# An antibody Fv against a ribonuclease HI family protein

The binder covered a short loop and the neighbouring helices of a ribonuclease HI family protein from an Anaerolineales bacterium. This surface combined exposed backbone, several arginines and small nonpolar patches.

Target sequence: MNLLTMRQNNGPAQPLTIYVDGSLRNLSDAGAAAIALAPGGYFLGWLSRKLARMTNNEAEYNAVLLGLDLAQCLGRRTVEIRSDSEVVVRQVMGLSRVNSTRLRPLHRQTCARIAQFEQVRLHHVPREQNMMADALATLAAAGQLVRMP

Starting Fv: VH: EVQLQESGPSLVKPSQTLSLTCSVTGDSITSADWSWIRKFPGNKLEYMGYISYRGNTDYHPSLKSRISITRDTSKNQYYLQLNSVTTEDTATYYCARGRLDYWGQGTSVTVSS VL: DIVLTQSPATLSVTPGDSVSLSCRASQSVDIDLHWYQQKSHESPRLLIKYTDIRASGIPSRFSGSGSGTDFTLSINSVETEDFGMYFCQQSIDDIATFGGGTKLEIK

Backbone model:
């Protein structure tokens, strides 16, 4: 990702917002995507990744981790992650217990990554407000490369 | 900001039922899991059980025959009921959110005749 | 039930000392072990989650280590506000258990 060479926004008044999504394709592989937007809807960058076969919640966790990767690439220490997964948002924000043995390693990994930031907030958003991240995650699951304008 | 406040009797007689209320402000009780924990004289903590955001419960095996955790979403409250108490149930009782990141201030309960 | 045994039961120190508190599990809890502080007349406060991740707002003088059955909470250069009770807690089971606690007190 060449976003590492982009000029950083040093102002405290401009929070970074990153939309993330995980997607499954039938019984095949999964995909994850993260899209960074400025407050005015200005596009700042994106990442997508093809994932091995996994559950929907595992893919959604990988999408949050990818969003944190994107924030780090953009040099931002304060970020808001928006996800349409209520399960992942609740678990990462400490609202719900993590009973699944499959999700515990991802939850711990996410907590460790969040601790490297000054502040991370996760917010649940409805699926219809997450359509661009969903489209990128779906293409990633199919193994397709995406060039964003 | 989420705040939790325990309320209920400070004195209960043996064989009676202990009933406590946790009042939650700053968030909906349907957005998280909620727990009851108690601290005995001598500073021993015991996790008693929980009610999940979906309303499912699970309890400490030693209490399972006499404990009930319920909620009233319209009042944004959840409850502990402990039947057939003995002096061994004398403790400070706490309500707590989720992965135990927010705790109430605790309420002291003495079981004595 | 998984039993967590904390030692020592009481640790008397002077501010500025560095200390280590032990928590031992009767069977492996992997990394699912957490540390709490409880000062007099206060509620427990989460210090460390998942063995070594400091909770938000916890000073860097607190650190955790270990895995499996043996865990340590370390406090580098104890401050006067650090005196109180310290508990470990496992979350690998659906119903958690706590250690018996270590009292950190002024010498």
């Amino acid at each position: 990702m060449n976003l590492l060479t982009m000029r950083q926004n040093n102002g405290p008044a401009q929070p970074l917002t990153i939309y993330v999504d995980g997607s499954l394709r039938n019984l095949s592989d999964a995909g994850a995507a993260a899209i960074a937007l400025a407050p005015g809807g200005y596009f700042l960058g994106w990442l997508s990744r093809k994932l091995a076969r996994m559950t929907n919640n595992e893919a959604e966790y990988n999408a949050v981790l990818l969003g944190l990767d994107l924030a780090q690439c953009l040099g931002r220490r304060t970020v808001e992650i928006r996800s349409d997964s209520e399960v992942v948002v609740r678990q990462v924000m400490g609202l719900s217990r993590v009973n699944s043995t499959r999700l515990r390693p991802l939850h711990r990994q996410t907590c460790a990554r969040i601790a490297q930031f000054e502040q991370v907030r996760l917010h649940h958003v409805p699926r219809e407000q997450n359509m661009m991240a969903d489209a990128l995650a779906t293409l990633a699951a199919a193994g397709q490369l995406v060039r964003m304008p | 900001e989420v705040q939790l406040q325990e309320s209920g009797p400070s004195l209960v007689k043996p064989s009676q039922t202990l009933s406590l209320t946790c009042s939650v402000t700053g968030d909906s009780i349907t957005s998280a899991d909620w727990s009851w924990i108690r601290k005995f004289p001598g500073n021993k903590l015991e996790y008693m059980g929980y009610i999940s955001y979906r309303g499912n419960t699970d309890y400490h095996p030693s209490l399972k025959s006499r404990i009930s955790i319920t909620r009233d979403t319209s009042k944004n409250q959840y409850y502990l009921q402990l039947n057939s108490v003995t002096t061994e149930d004398t403790a400070t009782y706490y309500c707590a959110r989720g992965r135990l990141d927010y705790w109430g201030q605790g309420t002291s309960v003495t079981v004595s005749s | 039930d998984i039993v967590l045994t904390q030692s020592p039961a009481t640790l008397s120190v002077t501010p500025g000392d560095s200390v280590s508190l032990s928590c031992r599990a009767s069977q492996s809890v992997d990394i699912d072990l957490h540390w709490y502080q409880q000062k007099s007349h206060e509620s427990p406060r989460l210090l460390i989650k998942y063995t070594d991740i400091r909770a938000s707002g916890i000073p860097s003088r607190f650190s955790g280590s270990g895995s499996g059955t043996d865990f340590t909470l370390s406090i580098n250069s104890v401050e006067t506000e650090d005196f109180g009770m310290y508990f470990c807690q496992q979350s690998i089971d659906d119903i958690a258990t706590f250690g018996g606690g270590t009292k950190l007190e002024i010498k």

All structures and binding effects described here were computed, and none was measured in a laboratory. Residues are numbered sequentially along each chain, not by an antibody scheme.

At the start, the heavy chain lay mainly over the target loop from Gly94 to Arg97, while the light chain covered the helix from Arg104 to Ala112. Each mutant was built on, and compared with, the best design so far, called the reference.

## Mutant 1

In this binder, heavy-chain G98Y and light-chain K49Y were predicted to reduce binding sharply. Heavy-chain Gly98 had grazed the target loop, and light-chain Lys49 had rested against target Cys111. Tyrosine may have crowded the loop, but the mutant could not be placed reliably, leaving the cause uncertain.

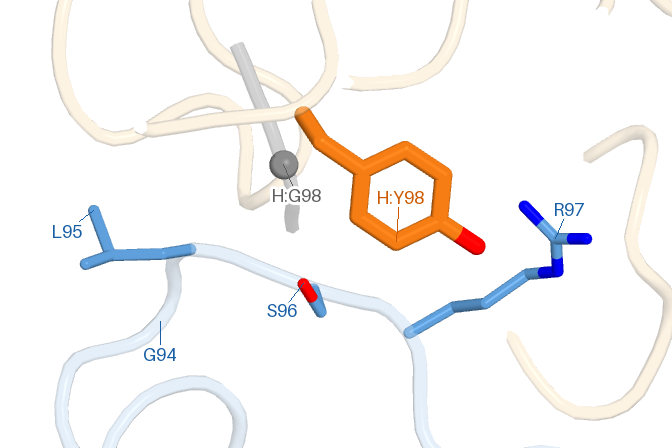
Heavy-chain G98Y beside target Gly94 to Arg97, with the old side chain gray, the new one orange and target residues blue. Dashes in these pictures mark polar contacts in a single prediction; only those that persist from model to model count as bonds in the text.

## Mutant 2

With heavy-chain G98T and light-chain I53W and I92D, the modelled complex seemed far more loosely bound. Light-chain Ile53 had lain against target Arg108, Cys111 and Ala112, and the light-chain Ile92 backbone had hydrogen-bonded to target Arg104. No dependable pose emerged. Added bulk beside either the loop or the helix was a possible cause.

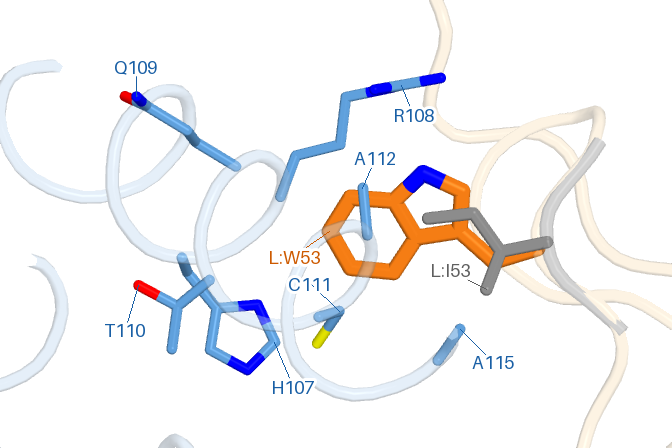
Light-chain I53W, laid onto the reference pose, near target Arg108, Cys111 and Ala112.

## Mutant 3

With heavy-chain N56Y and R99S and light-chain D94N in place, predicted binding was much weaker than for the reference. Heavy-chain Asn56 had made no lasting contact, whereas Arg99 had touched target Gly94 and His107. Light-chain Asp94 had formed a salt bridge with target Arg97, which neutral asparagine could not reproduce. The new pose was too uncertain to show which change mattered.

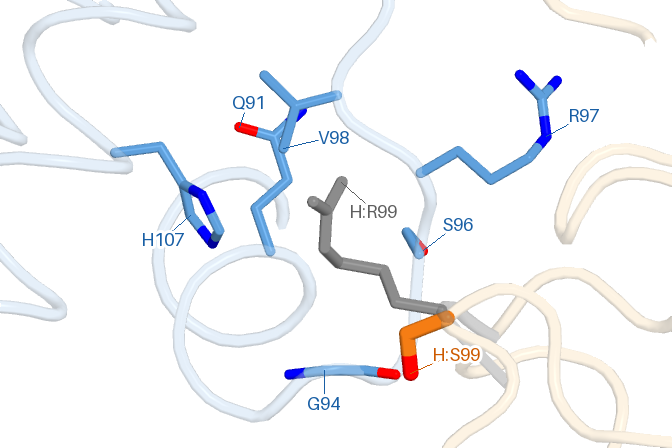
Heavy-chain R99S, overlaid on the reference pose, near target Gly94 and His107.

## Mutant 4

Heavy-chain Y50R with light-chain Y50F and I92Y greatly reduced computed binding. Heavy-chain Tyr50 had leaned on target Arg97, so arginine there risked charge repulsion. In the light chain, phenylalanine lacked the hydroxyl for a hydrogen bond to target His107, and Ile92 had bonded through its backbone to target Arg104. With no trustworthy pose, these effects remained unresolved.

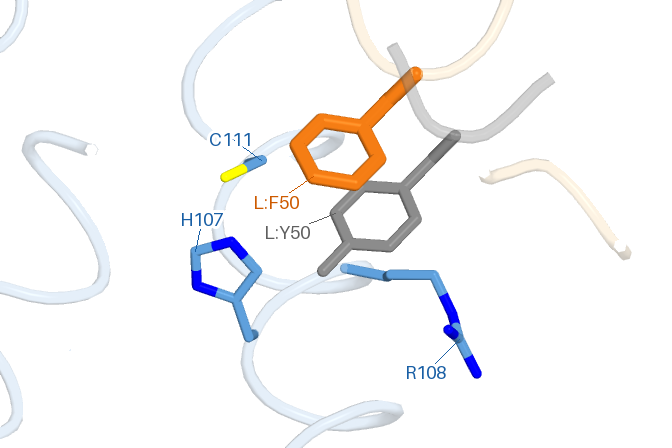
Light-chain Y50F beside target His107, Arg108 and Cys111.

## Mutant 5

With heavy-chain D33S and G98Y and light-chain I31Q, the predicted complex seemed much looser. Heavy-chain Asp33 had hydrogen-bonded to the backbone of target Leu95 and Arg97, and light-chain Ile31 had touched target Arg108. The binder found no convincing placement, perhaps because shortening Asp33 and enlarging Gly98 disturbed its fit to the loop.

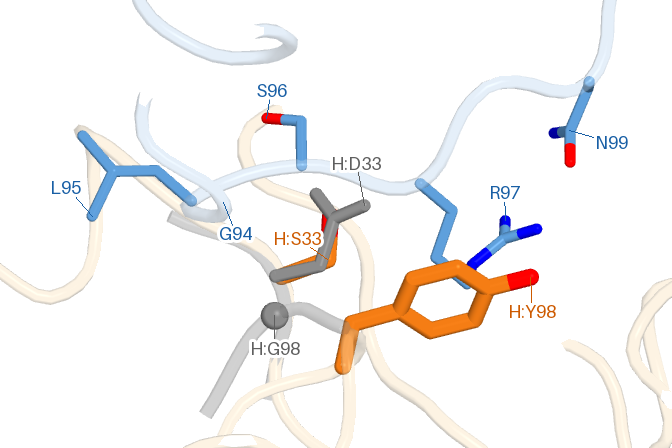
Heavy-chain D33S and G98Y, laid onto the reference pose, beside target Gly94 to Arg97.

## Mutant 6

With heavy-chain Y50F and Y53L and light-chain I31L in place, modelled binding was far weaker than for the reference, still the starting Fv. Heavy-chain Tyr50 and Tyr53 had packed against target Arg97 and Arg90, respectively. Aromatic rings suit arginine's flat charged group, so losing the Tyr53 ring may have mattered, although no reliable pose supported this.

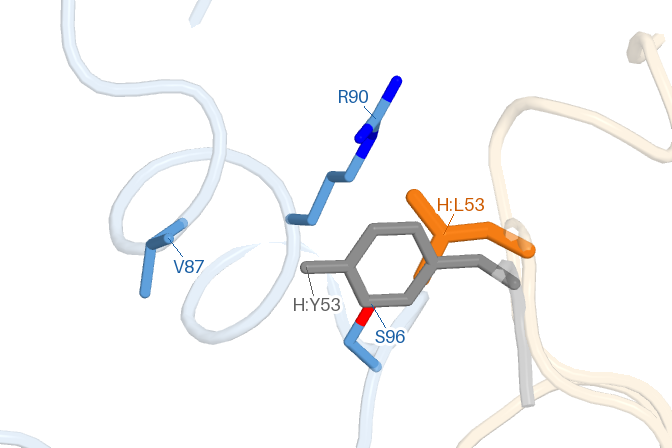
Heavy-chain Y53L near target Val87, Arg90 and Ser96.

## Mutant 7

In this binder, light-chain I31L alone was predicted to boost binding. Both isoleucine and leucine rested against target Arg108, so the contacts did not explain the gain. Leucine's branching may have better suited the arginine's aliphatic stem. This mutant became the reference, and it pointed to the heavy-chain mutations as the likely problem in mutant 6.

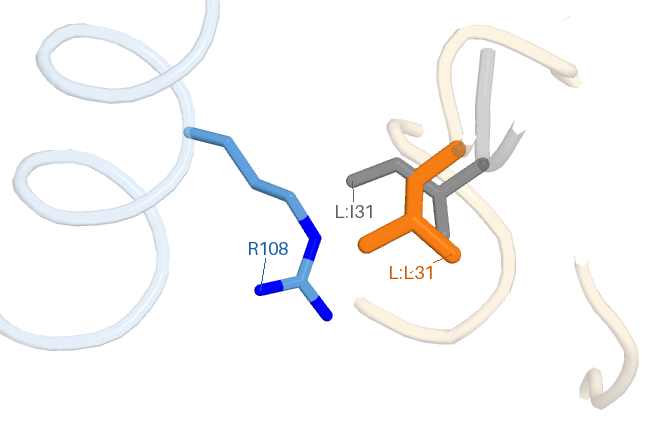
Light-chain I31L beside target Arg108.

## Mutant 8

With heavy-chain D101H and light-chain Y50I, the modelled complex seemed more tightly bound. Heavy-chain Asp101 had only brushed the target, whereas histidine packed against target Gly94 and hydrogen-bonded to its backbone. Light-chain Ile50 gave up the tyrosine's contacts with target His107, kept Arg108 and reached Cys111, a suitable partner for a nonpolar side chain.

Elsewhere, heavy-chain Arg99 gained hydrogen bonds to the backbone of target Gln91 and Ser96, while heavy-chain Arg97 lost contact with target Leu95. Both mutations were carried forward, their separate contributions unknown.

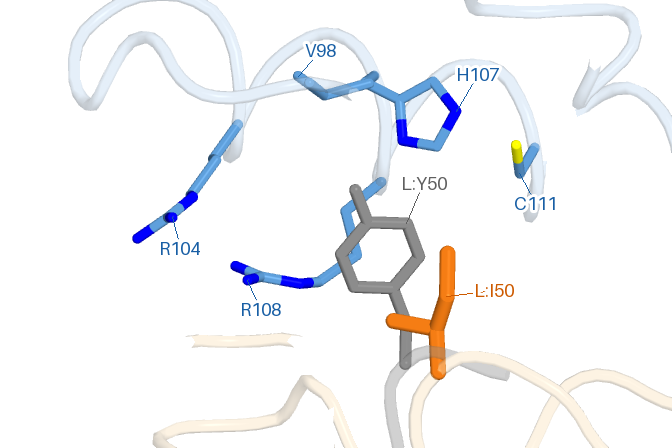
Light-chain Y50I near target His107, Arg108 and Cys111.

## Mutant 9

With heavy-chain Y50N and light-chain D32S in place, predicted binding fell far below that of the reference. The mutations removed a ring that had lain against target Arg97 and a carboxylate that had paired with target Arg104. Losing that salt bridge was a plausible cause, but the pose was unreliable and neither mutation was tested alone.

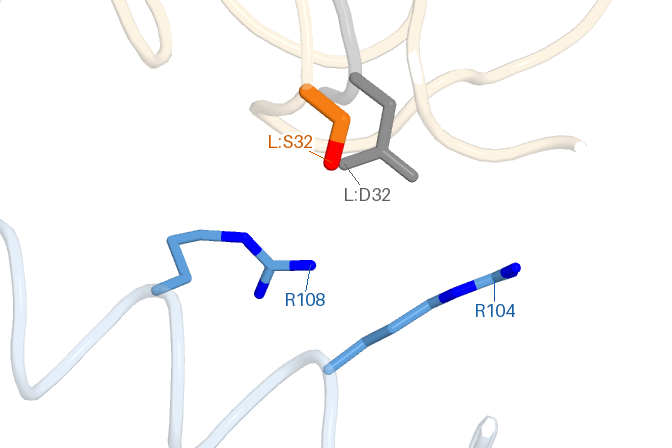
Light-chain D32S beside target Arg104 and Arg108.

## Mutant 10

Together, heavy-chain Y50E, R99T and H101G boosted computed binding. Heavy-chain Thr99 lost the arginine's hydrogen bonds to target Gln91, Ser96 and His107. It kept the backbone pairing with target Gly94, added a hydrogen bond to that backbone and packed against target Arg97. A short hydroxyl-bearing side chain could suit this site, though serine had appeared in the much weaker mutant 3.

Heavy-chain Glu50 and Gly101 made no persistent contacts, while heavy-chain Arg97 regained target Leu95. All three mutations entered the reference as a set.

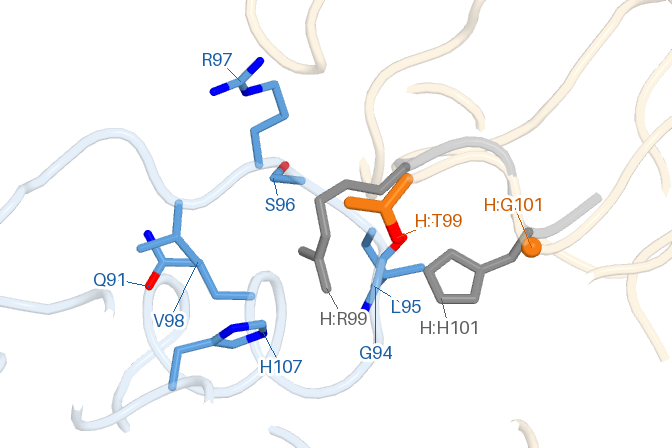
Heavy-chain R99T and H101G near target Gly94, Arg97 and His107.

## Mutant 11

With light-chain D94R and A96L, the predicted complex seemed more tightly bound. By now, light-chain Asp94 only skimmed target Arg97 and Asn99. Its replacement hydrogen-bonded to target Arg97 through the backbone, so the new charge offered no obvious explanation. Light-chain Leu96 packed against the same arginine, where alanine had made no stable contact. Better enclosure of target Arg97 may have helped, and both mutations were kept.

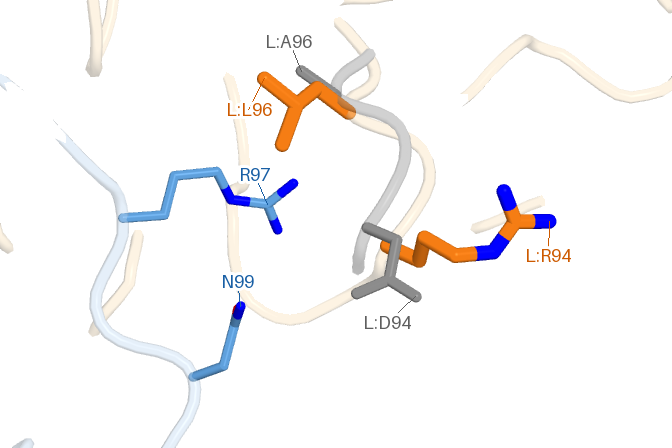
Light-chain D94R and A96L beside target Arg97 and Asn99.

## Mutant 12

With light-chain I53Y in place, modelled binding was far weaker than for the reference. Isoleucine had covered target Cys111 and Ala112, but tyrosine retained only Ala112. Light-chain Lys49 also lost Cys111, and target Arg108 traded its salt bridge with light-chain Asp52 for pairing with Asp30 and Asp32. This single mutation suggested that a large ring fitted the small nonpolar patch poorly and unsettled its neighbours.

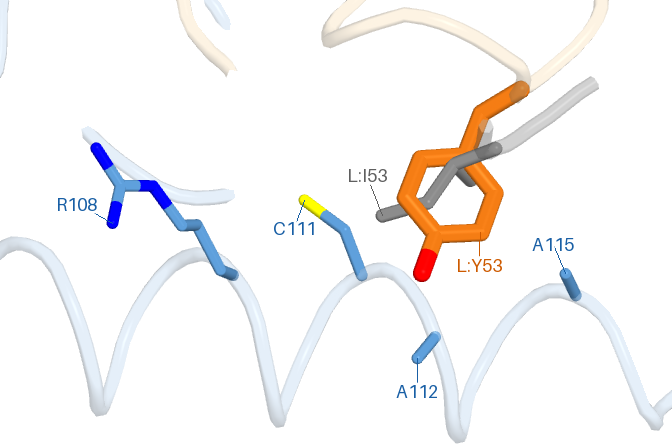
Light-chain I53Y near target Arg108, Cys111, Ala112 and Ala115.

## Mutant 13

In this binder, heavy-chain A32V and R97K with light-chain I53Q were predicted to reduce binding severely. Both heavy-chain positions had touched target Leu95, and glutamine put a polar amide where isoleucine had met target Cys111 and Ala112. Either nonpolar contact could have suffered, but no credible pose was available to tell.

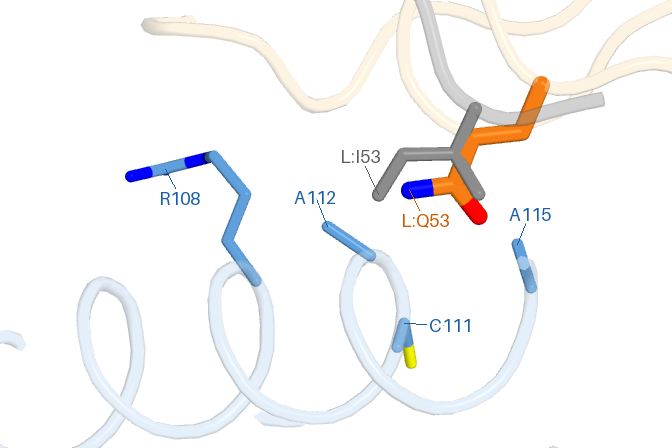
Light-chain I53Q beside target Cys111 and Ala112.

## Mutant 14

With heavy-chain R97G, the computed complex seemed more loosely bound. Glycine lost the arginine's packing against target Leu95, and heavy-chain Thr99 stopped packing against target Gly94. The long side chain probably supplied nonpolar surface and helped shape its own loop. The reference kept arginine.

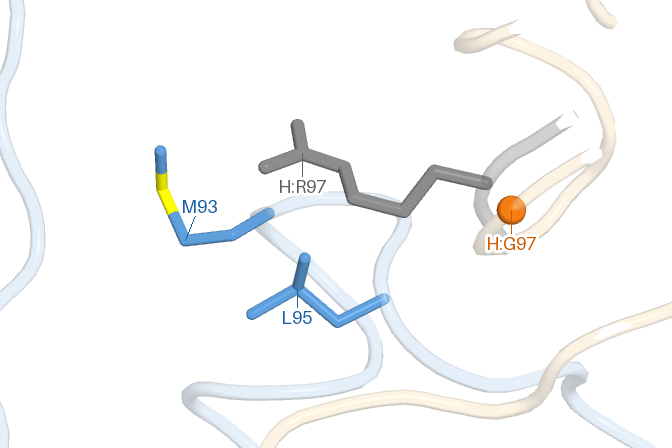
Heavy-chain R97G near target Met93 and Leu95.

## Mutant 15

With heavy-chain G98W and light-chain L31Y in place, predicted binding was much weaker than for the reference. Tryptophan reached target Leu95, Ser96 and Arg97, where glycine had hardly touched the loop, and light-chain Tyr31 still met target Arg108. However, hydrogen bonds from heavy-chain Asp33 to target Ser96 and from heavy-chain Thr99 to target Gly94 were lost, as was heavy-chain Arg97's packing. The new contacts may have displaced more useful ones, though neither mutation was isolated.

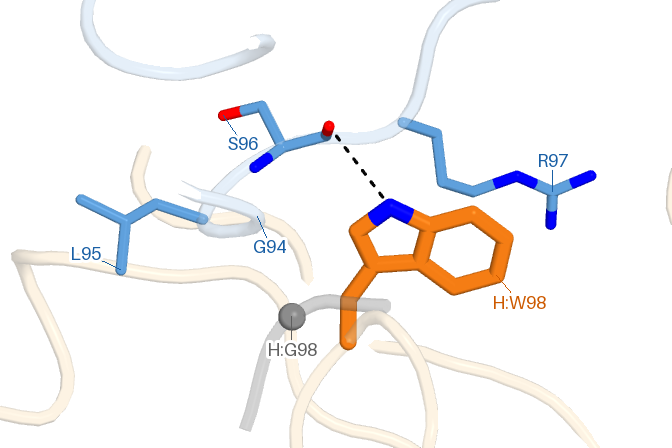
Heavy-chain G98W beside target Gly94 to Arg97.

## The best design

Mutant 11 was the best overall, with a confidently modelled interface and far better predicted binding than the start. It carried heavy-chain Y50E, R99T and D101G, and light-chain I31L, Y50I, D94R and A96L.

Final Fv: VH: EVQLQESGPSLVKPSQTLSLTCSVTGDSITSADWSWIRKFPGNKLEYMGEISYRGNTDYHPSLKSRISITRDTSKNQYYLQLNSVTTEDTATYYCARGTLGYWGQGTSVTVSS VL: DIVLTQSPATLSVTPGDSVSLSCRASQSVDLDLHWYQQKSHESPRLLIKITDIRASGIPSRFSGSGSGTDFTLSINSVETEDFGMYFCQQSIDRILTFGGGTKLEIK

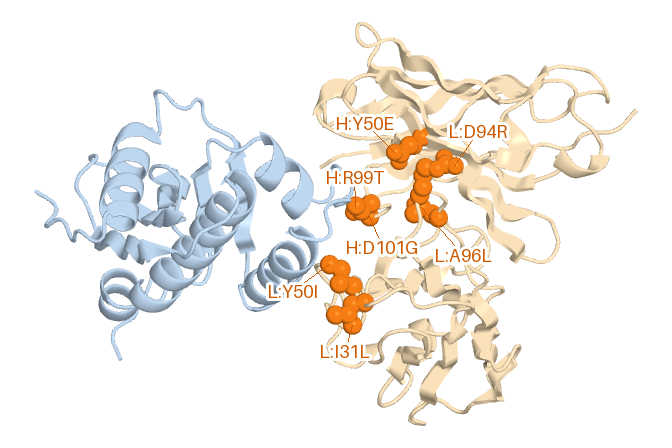
The final complex, with the target pale blue, the binder pale orange and side chains that differ from the start as orange spheres.

## What the predictions favored

At the target loop, the predictions favored backbone hydrogen bonds from heavy-chain Asp33 and Thr99, with heavy-chain Ala32 and the long Arg97 packed against target Leu95. Nearby, the heavy-chain Tyr53 ring met target Arg90, while light-chain Leu96 and neighbouring backbone enclosed target Arg97.

Along the helix, they favored aliphatic side chains at light-chain positions 31, 50 and 53, covering target Arg108, Cys111 and Ala112. Acidic light-chain Asp32 and Asp52 paired with target Arg104 and Arg108.

The clearest things to avoid were tyrosine at light-chain position 53 and glycine at heavy-chain position 97. Enlarging heavy-chain Gly98, or replacing heavy-chain Asp33, heavy-chain Tyr53 or light-chain Asp32, also accompanied large predicted losses, though these were tested only alongside other mutations.